# Substitutions in a minibinder against an HTH psq-type domain-containing protein

The target is an HTH psq-type domain-containing protein from Pleosporaceae.

Target sequence: MTALAKAIAAIDSQDTEGQLSYRTAAKKFSIKVTTLTRRHQNKTQLLAAAAAKRQLLTPPQESELVKYIEKLLDRGLPPSRAIVKNYIAVIVE

Starting binder sequence: SMTRTMIIKLVIDIVRDMLSIMQVEQIIAENADEDNEEGKEMIRQLEEEIDRNFEKVDKLFKQL

Here is the predicted structure of the unmutated complex.
């Protein structure tokens, strides 16, 4: 893990010292405060974009998921990564 | 031991969680530049969580 990654993890965690400021974390991990600030704010913006753009399943989509999972189980087939990814394509559009 | 109905409900809950995680991963991949180390680390962590959830699904499935 890089010093920058460690500093971001420290800011995001609530350790025994409480929440660290950008300036304190930058000093602790010997990195530029402007670099740390920009990178952490970029992470926060990516998380906000994900929260704004993600979609929940509708009741009909939930019903179809339940039926599909039951069908797989009846055939002795666990849901695969590819199968779950295909349902993301359905939900998003 | 769990009933079939309980196992199905747990599997559905895990799949629902994985759909949410995979959506977040896809959005991050679309919004982060190739050299964005924070986006890469976020994707790595989400991939680990997805792998863990598939392990849970496999274990539940073996109880049927």
């Amino acid at each position: 893990m890089t010093a920058l990654a460690k500093a971001i993890a420290a800011i995001d965690s609530q350790d025994t010292e409480g929440q660290l400021s950008y300036r304190t974390a930058a000093k602790k991990f010997s990195i530029k405060v402007t670099t740390l600030t920009r990178r952490h704010q970029n992470k926060t913006q990516l998380l906000a974009a994900a929260a704004a753009k993600r979609q929940l399943l509708t009741p009909p989509q939930e019903s179809e998921l339940v039926k599909y999972i039951e069908k797989l189980l009846d055939r002795g087939l666990p849901p695969s990564r590819a199968i779950v990814k295909n349902y993301i394509a359905v939900i998003v559009e | 031991s769990m009933t079939r109905t309980m196992i199905i409900k747990l599997v559905i809950d895990i799949v629902r969680d994985m759909l949410s995680i995979m959506q977040v991963e896809q959005i991050i991949a679309e919004n982060a530049d190739e050299d964005n180390e924070e986006g890469k680390e976020m994707i790595r962590q989400l991939e680990e969580e997805i792998d863990r959830n598939f392990e849970k699904v496999d274990k539940l499935f073996k109880q049927l």

Nothing here was tested at the bench, and all structures and effects on binding are computed predictions.

## Helix 1 and the start of helix 2

Step 1 substitutes K9A in helix 1 of the binder, and the predicted effect is neutral. Neither the lysine nor the alanine keeps a steady contact with the target. Removing a long, positively charged side chain probably matters little here because it has no partner to lose. The starting design remains the incumbent, the best design so far and the one on which the next substitution is made.

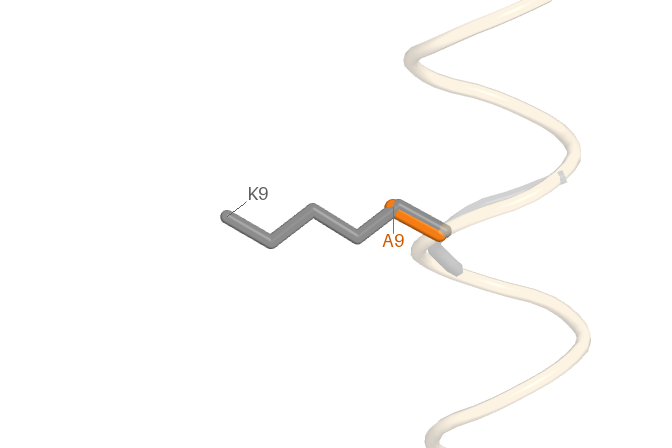
Close-up of K9A, with the old side chain in gray and the new one in orange; target residues, blue in these views, are too distant to be drawn here. Throughout, dashed lines are the polar contacts of just the one model drawn; the description keeps to bonds found in a majority of the models.

Step 2 makes E37M in binder helix 2. Its predicted effect is strongly positive, and this variant becomes the incumbent. The glutamate lies against target R39, whereas the methionine has no steady target contact, so the gain does not come from a new interaction at position 37.

Instead, the binder shifts on the target. Binder R4 and I7 come to rest against target L73, binder I8 moves from L73 to target V66, and binder I12 leaves target V66 and I69. The improvement plausibly comes from this reseating of helix 1 along a hydrophobic surface. The contacts do not reveal why a substitution in the other helix brings it about.

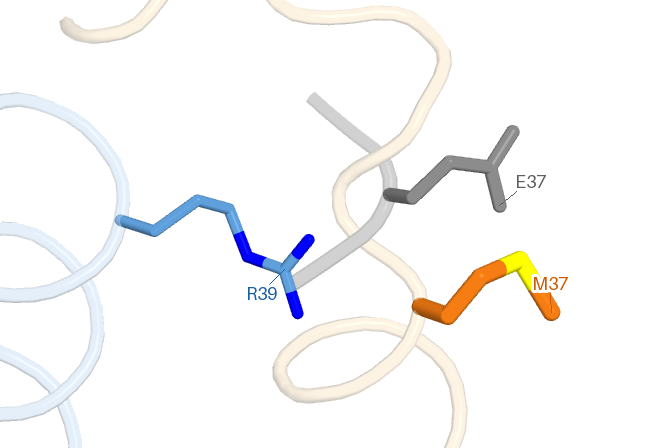
Close-up of E37M with target R39.

In step 3, M18D in binder helix 1 has a strongly negative predicted effect. In the incumbent, M18 sits against target V84, K85 and I88, where its flexible nonpolar chain suits the two aliphatic residues and the hydrocarbon stem of the lysine. Aspartate gives up this packing and forms a salt bridge with target R81.

The pose also moves. Binder I7 loses target L73 and binder V11 loses target I69 and P79, while binder R4 and T5 engage target E70 and binder I8 returns to L73. A short, charged side chain is probably a poor match for this greasy patch, and the new ion pair does not appear to make up for the lost packing. M18 is retained.

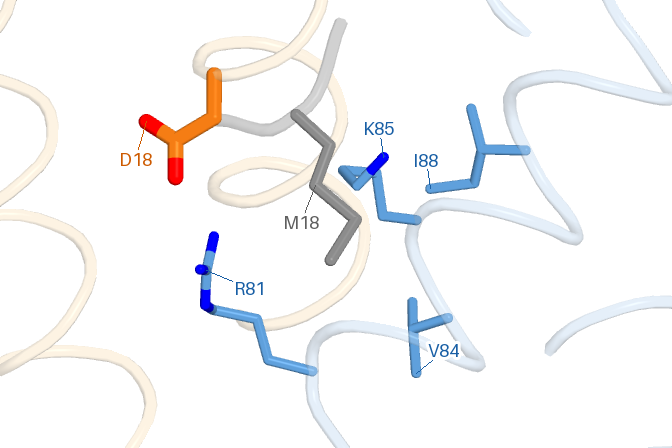
Close-up of M18D with target R81, V84, K85 and I88.

For E38Q, in binder helix 2 at step 4, the predicted effect is negligible. The glutamate forms a salt bridge with target R39. Glutamine, similar in size but uncharged, loses that pairing and only grazes target K43 and L46. The salt bridge therefore seems to contribute little, as is common for ion pairs that compete with water. The incumbent is unchanged.

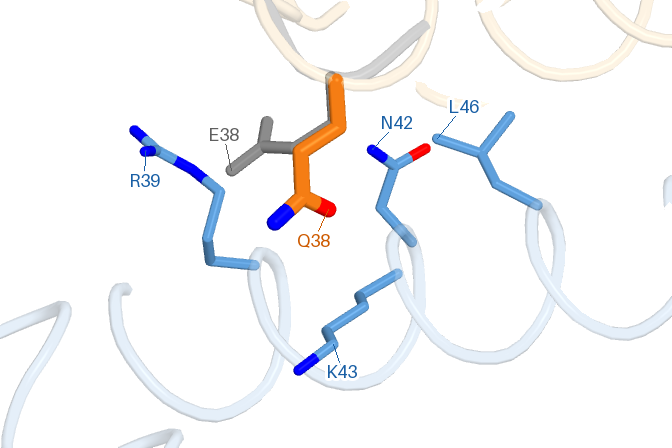
Close-up of E38Q with target R39, N42, K43 and L46.

## The target surface from R39 to L56

Step 5 introduces S20L in binder helix 1, with a clearly positive predicted effect. In the incumbent, the small serine lies against target K53 alone. Leucine keeps that contact and also reaches target A49, A50 and L56. The alanines leave room for a larger neighbor, and together with L56 and the stem of K53 they offer a nonpolar surface. Covering that surface is the likely source of the gain. The variant carrying both E37M and S20L is now the incumbent.

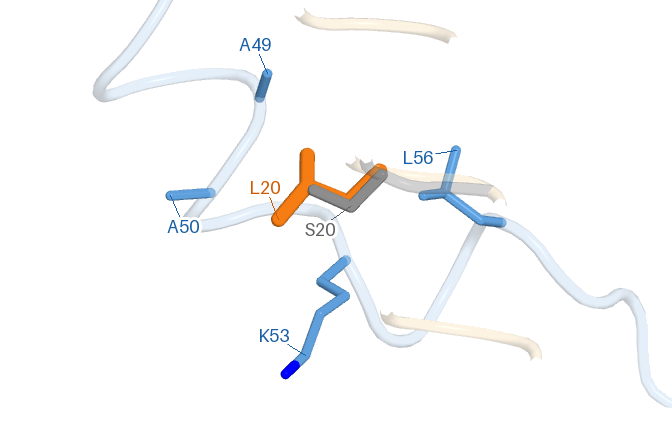
Close-up of S20L with target A49, A50, K53 and L56.

At step 6 the substitution is D17E, also in binder helix 1, and the predicted effect is strongly negative. The aspartate forms a salt bridge with target K53. Glutamate has the same charge and is longer by just a methylene group, yet it finds no steady partner on the target.

The binder shifts as well, in a way that reverses contact changes seen in step 2. Binder R4 and I7 leave target L73, binder I8 moves from target V66 back to L73, and binder I12 regains target V66 and I69. This suggests that the short aspartate places its charge where it helps hold the favored pose, although the lost salt bridge and the movement cannot be weighed separately. D17 stays.

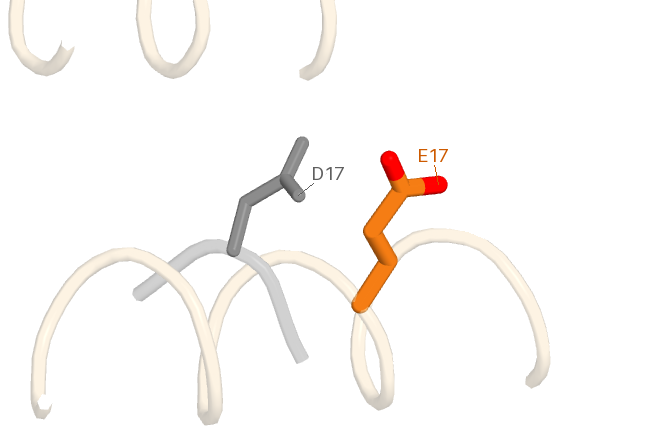
Close-up of D17E, with the old binder laid onto the new pose and no target residue near enough to be drawn.

Step 7 returns to binder position 38 with E38V, whose predicted effect is neutral. Valine trades the salt bridge to target R39 for packing against target K43 and L46. Nearby, binder N31 loses its hydrogen bonds to target N42 and Q45, though it still rests against N42. Since glutamate, glutamine and valine all fare about equally, position 38 appears to have no strong chemical preference among them. The incumbent keeps E38.

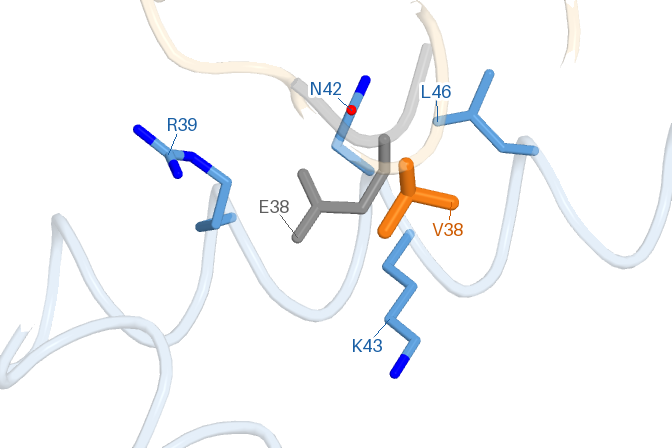
Close-up of E38V with target R39, N42, K43 and L46.

## Around target R81 to I88

V15S, in binder helix 1, is the substitution at step 8, and it has no appreciable predicted effect. The valine nestles among target L57, L65 and I88, while the smaller, polar serine retains only I88. Meanwhile, binder V11 picks up target V84, binder L19 picks up I88, and binder N31 loses its hydrogen bond to target Q45.

A hydroxyl group in such hydrophobic surroundings would usually be expected to carry a cost. The new packing by neighboring residues may offset it, but that is only an inference. V15 remains in the incumbent.

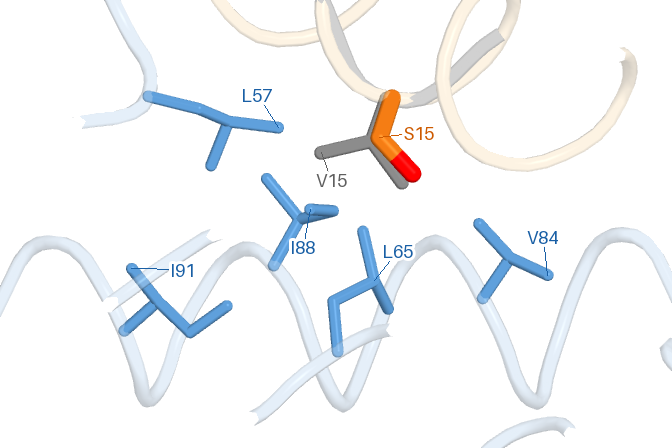
Close-up of V15S with target L57, L65, V84, I88 and I91.

Step 9 places D51H in binder helix 2, and the predicted effect is again neutral. The aspartate is paired with target R81 in a salt bridge, whereas histidine makes only a glancing contact with it. Binder E47 now forms a salt bridge with R81, so a second acid on the same helix may be covering the loss. Farther away, binder E34 meets target R38 and binder N31 loses its hydrogen bond to target N42. The substitution is not carried forward.

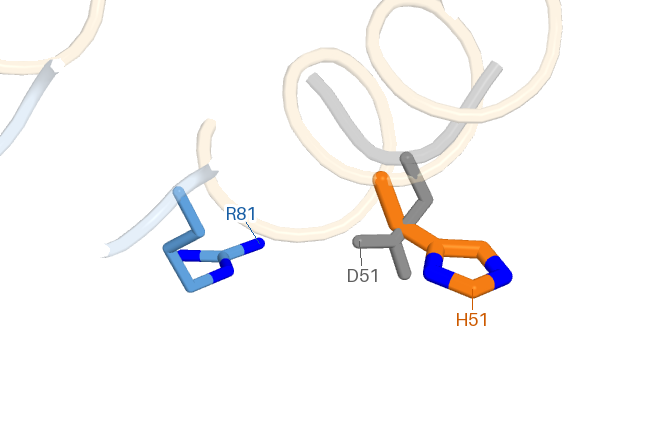
Close-up of D51H with target R81.

With M18F in binder helix 1 at step 10, the predicted effect is negligible. Phenylalanine lies against target V84, K85 and I88, just as methionine does. Set beside the aspartate of step 3, this suggests that the patch needs a sizeable nonpolar side chain but accepts either a flexible chain or an aromatic ring. The ring brings no evident advantage, and the incumbent keeps M18.

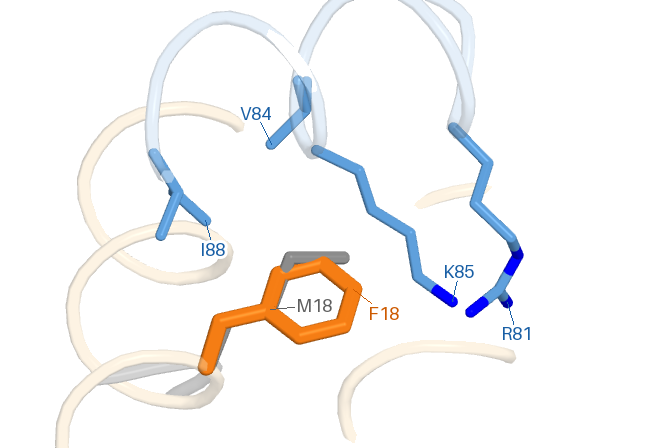
Close-up of M18F with target R81, V84, K85 and I88.

## The target L73 region and the interface rim

Step 11 makes I7F near the start of binder helix 1, for a neutral predicted effect. Isoleucine contacts target L73, and the larger phenylalanine extends to target I69 and P79 as well. Elsewhere, binder L64 settles against L73, binder N31 against target N42, and binder E49 forms a salt bridge with target K53.

The contacts do not explain why these additions bring no gain. One possibility is that I69 and P79, already met by binder V11 in the incumbent, have little more to offer. I7 is retained.

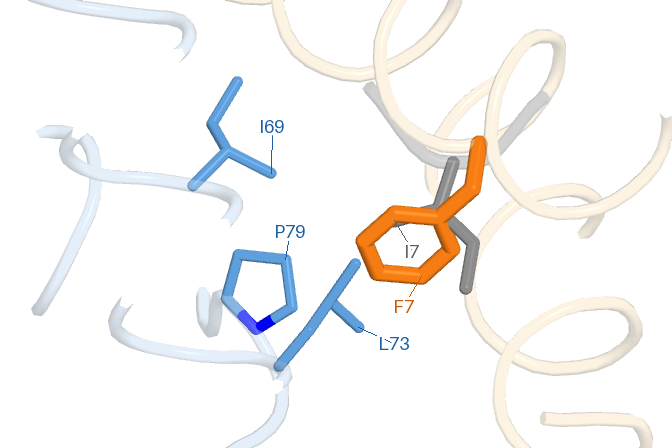
Close-up of I7F with target I69, L73 and P79.

In step 12, F61M near the end of binder helix 2 has essentially no predicted effect. The phenylalanine ring covers target L73 and the loop residues G76, L77 and P78. Methionine keeps L73 and P78, lets go of G76 and L77, and reaches target P79. One nonpolar footprint thus seems to serve about as well as another on this loop, and the incumbent stands.

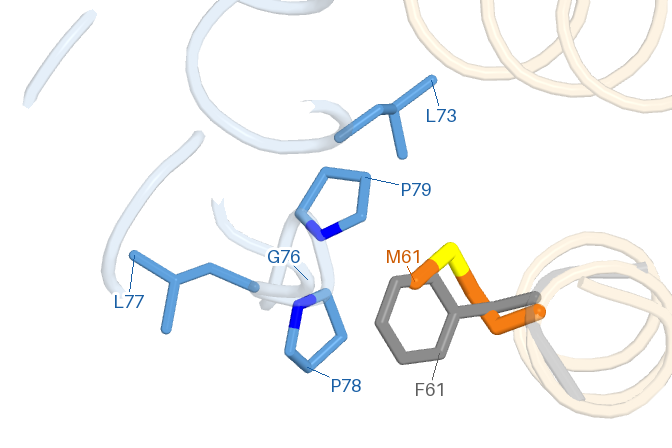
Close-up of F61M with target L73, G76, L77, P78 and P79.

The predicted effect of I8V, made in binder helix 1 at step 13, is neutral. Isoleucine packs against target V66, I69 and E70. Valine, shorter by one carbon, holds on to the hydrophobic V66 and I69 and loses only E70. The nonpolar part of the contact is probably what matters, and either branched side chain supplies it. The incumbent keeps I8.

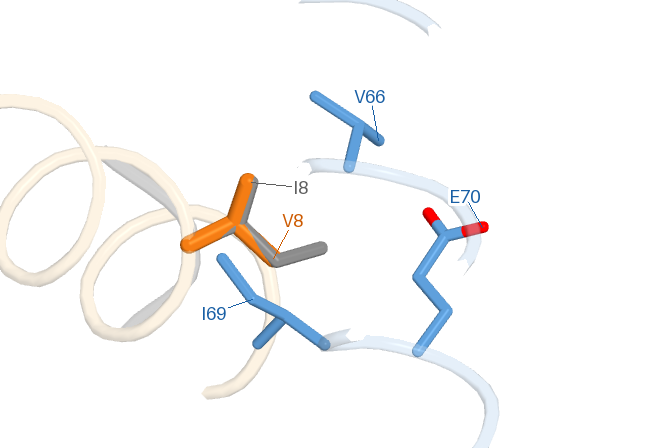
Close-up of I8V with target V66, I69 and E70.

Step 14 exchanges isomers farther along binder helix 1 with I27L, and the predicted effect is negligible. Isoleucine touches target Q45 and L46, while leucine, which branches farther from the backbone, touches only Q45. Binder N31 gains packing against target N42, and N36 in the binder loop loses its hydrogen bond to the same residue. These small rearrangements suggest that the exact fit at this end of the interface is not critical. I27 stays.

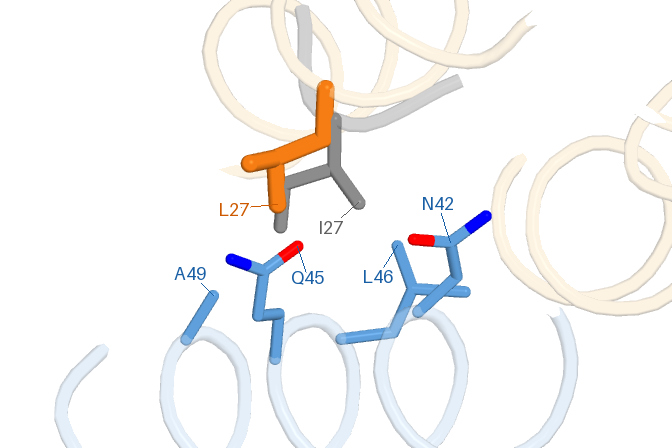
Close-up of I27L with target N42, Q45, L46 and A49.

Step 15 revisits binder position 61 with F61H, and the predicted effect is neutral. The smaller, more polar ring keeps the phenylalanine's contacts with target L77 and P78 but loses those with target L73 and G76. Binder I7 gains a contact with target P79. Phenylalanine, methionine and histidine all touch P78 and fare similarly, so some cover over the loop may be enough without a strongly hydrophobic ring. The substitution is not adopted.

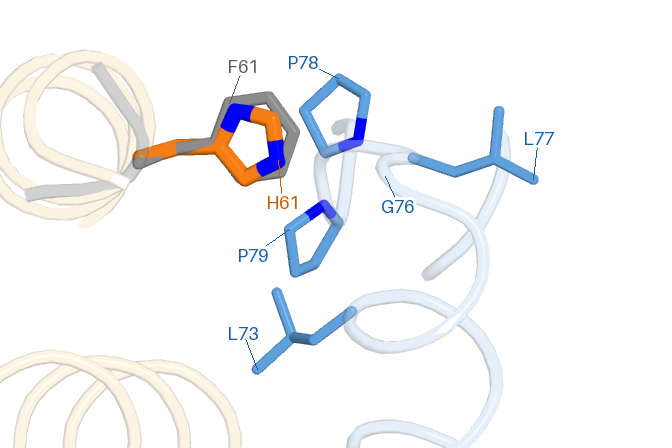
Close-up of F61H with target L73, G76, L77, P78 and P79.

L64Y changes the binder's C-terminal residue in step 16, with no appreciable predicted effect. The leucine only brushes target L73, whereas tyrosine packs against it. At the same time binder R4 moves from L73 to target E70, and binder N31 loses its hydrogen bond to target Q45. Tyrosine may simply take over surface that R4 otherwise covers, leaving little net benefit. The incumbent retains L64.

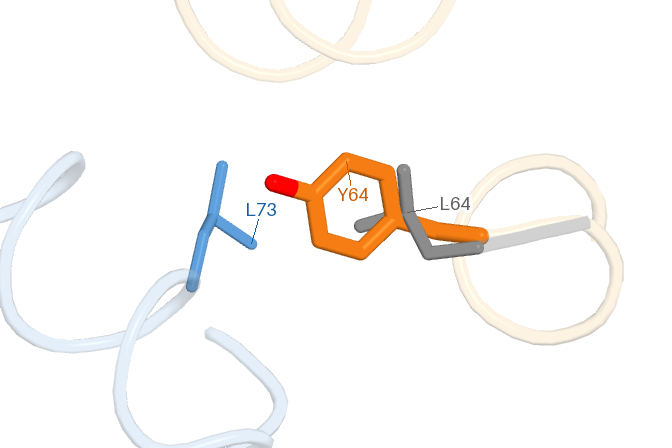
Close-up of L64Y with target L73.

At step 17, R4S near the start of binder helix 1 has a neutral predicted effect. Arginine lies along target L73 and forms a salt bridge with target D74. Serine loses the salt bridge and makes only marginal contact with L73. These interactions seem dispensable, perhaps because a long, flexible side chain near the chain end pays for them in lost mobility and hydration. The incumbent is unchanged.

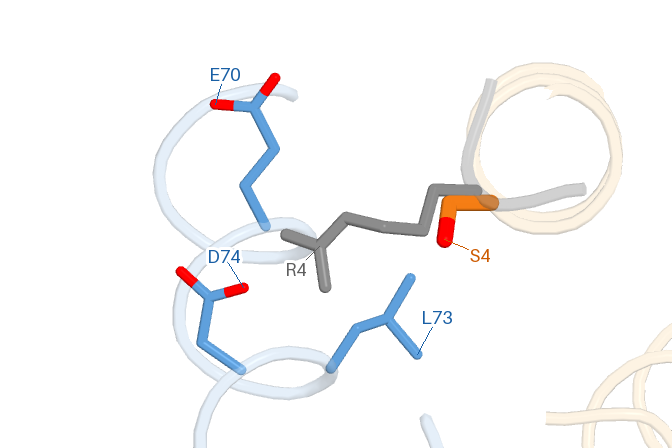
Close-up of R4S with target E70, L73 and D74.

## The resulting complex and the target's preferences

The best design overall is the incumbent from step 5, which differs from the start by E37M and S20L. It is predicted to bind far better than the starting design, and its interface is modelled with confidence.

Final binder sequence: SMTRTMIIKLVIDIVRDMLLIMQVEQIIAENADEDNMEGKEMIRQLEEEIDRNFEKVDKLFKQL

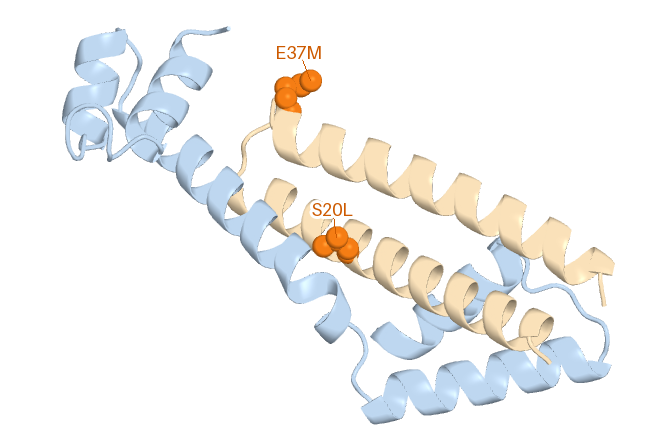
The whole final complex, with the target in pale blue, the binder in pale orange and the side chains that differ from the start as orange spheres.

The predictions favor a binder whose first helix lies along the target's nonpolar surface, with the clearest preferences at binder positions 17, 18 and 20. Position 17 favors aspartate, paired with target K53. Position 18 favors a large hydrophobic residue, methionine or phenylalanine, against target V84, K85 and I88. Position 20 favors leucine over serine, covering target A49, A50, K53 and L56. At binder position 37, methionine is strongly preferred to glutamate, apparently through the pose and not through direct contact.

Binder positions 7, 8, 15, 27 and 61 add packing but tolerate the alternatives tried, and extra bulk at 7 or 64 brings no predicted gain. The salt bridges from binder R4, E38 and D51 can each be given up singly at little predicted cost. The changes to avoid are aspartate at position 18, even though it finds a charged partner, and the seemingly conservative glutamate at position 17, both of which displace the binder from its favored pose in the models.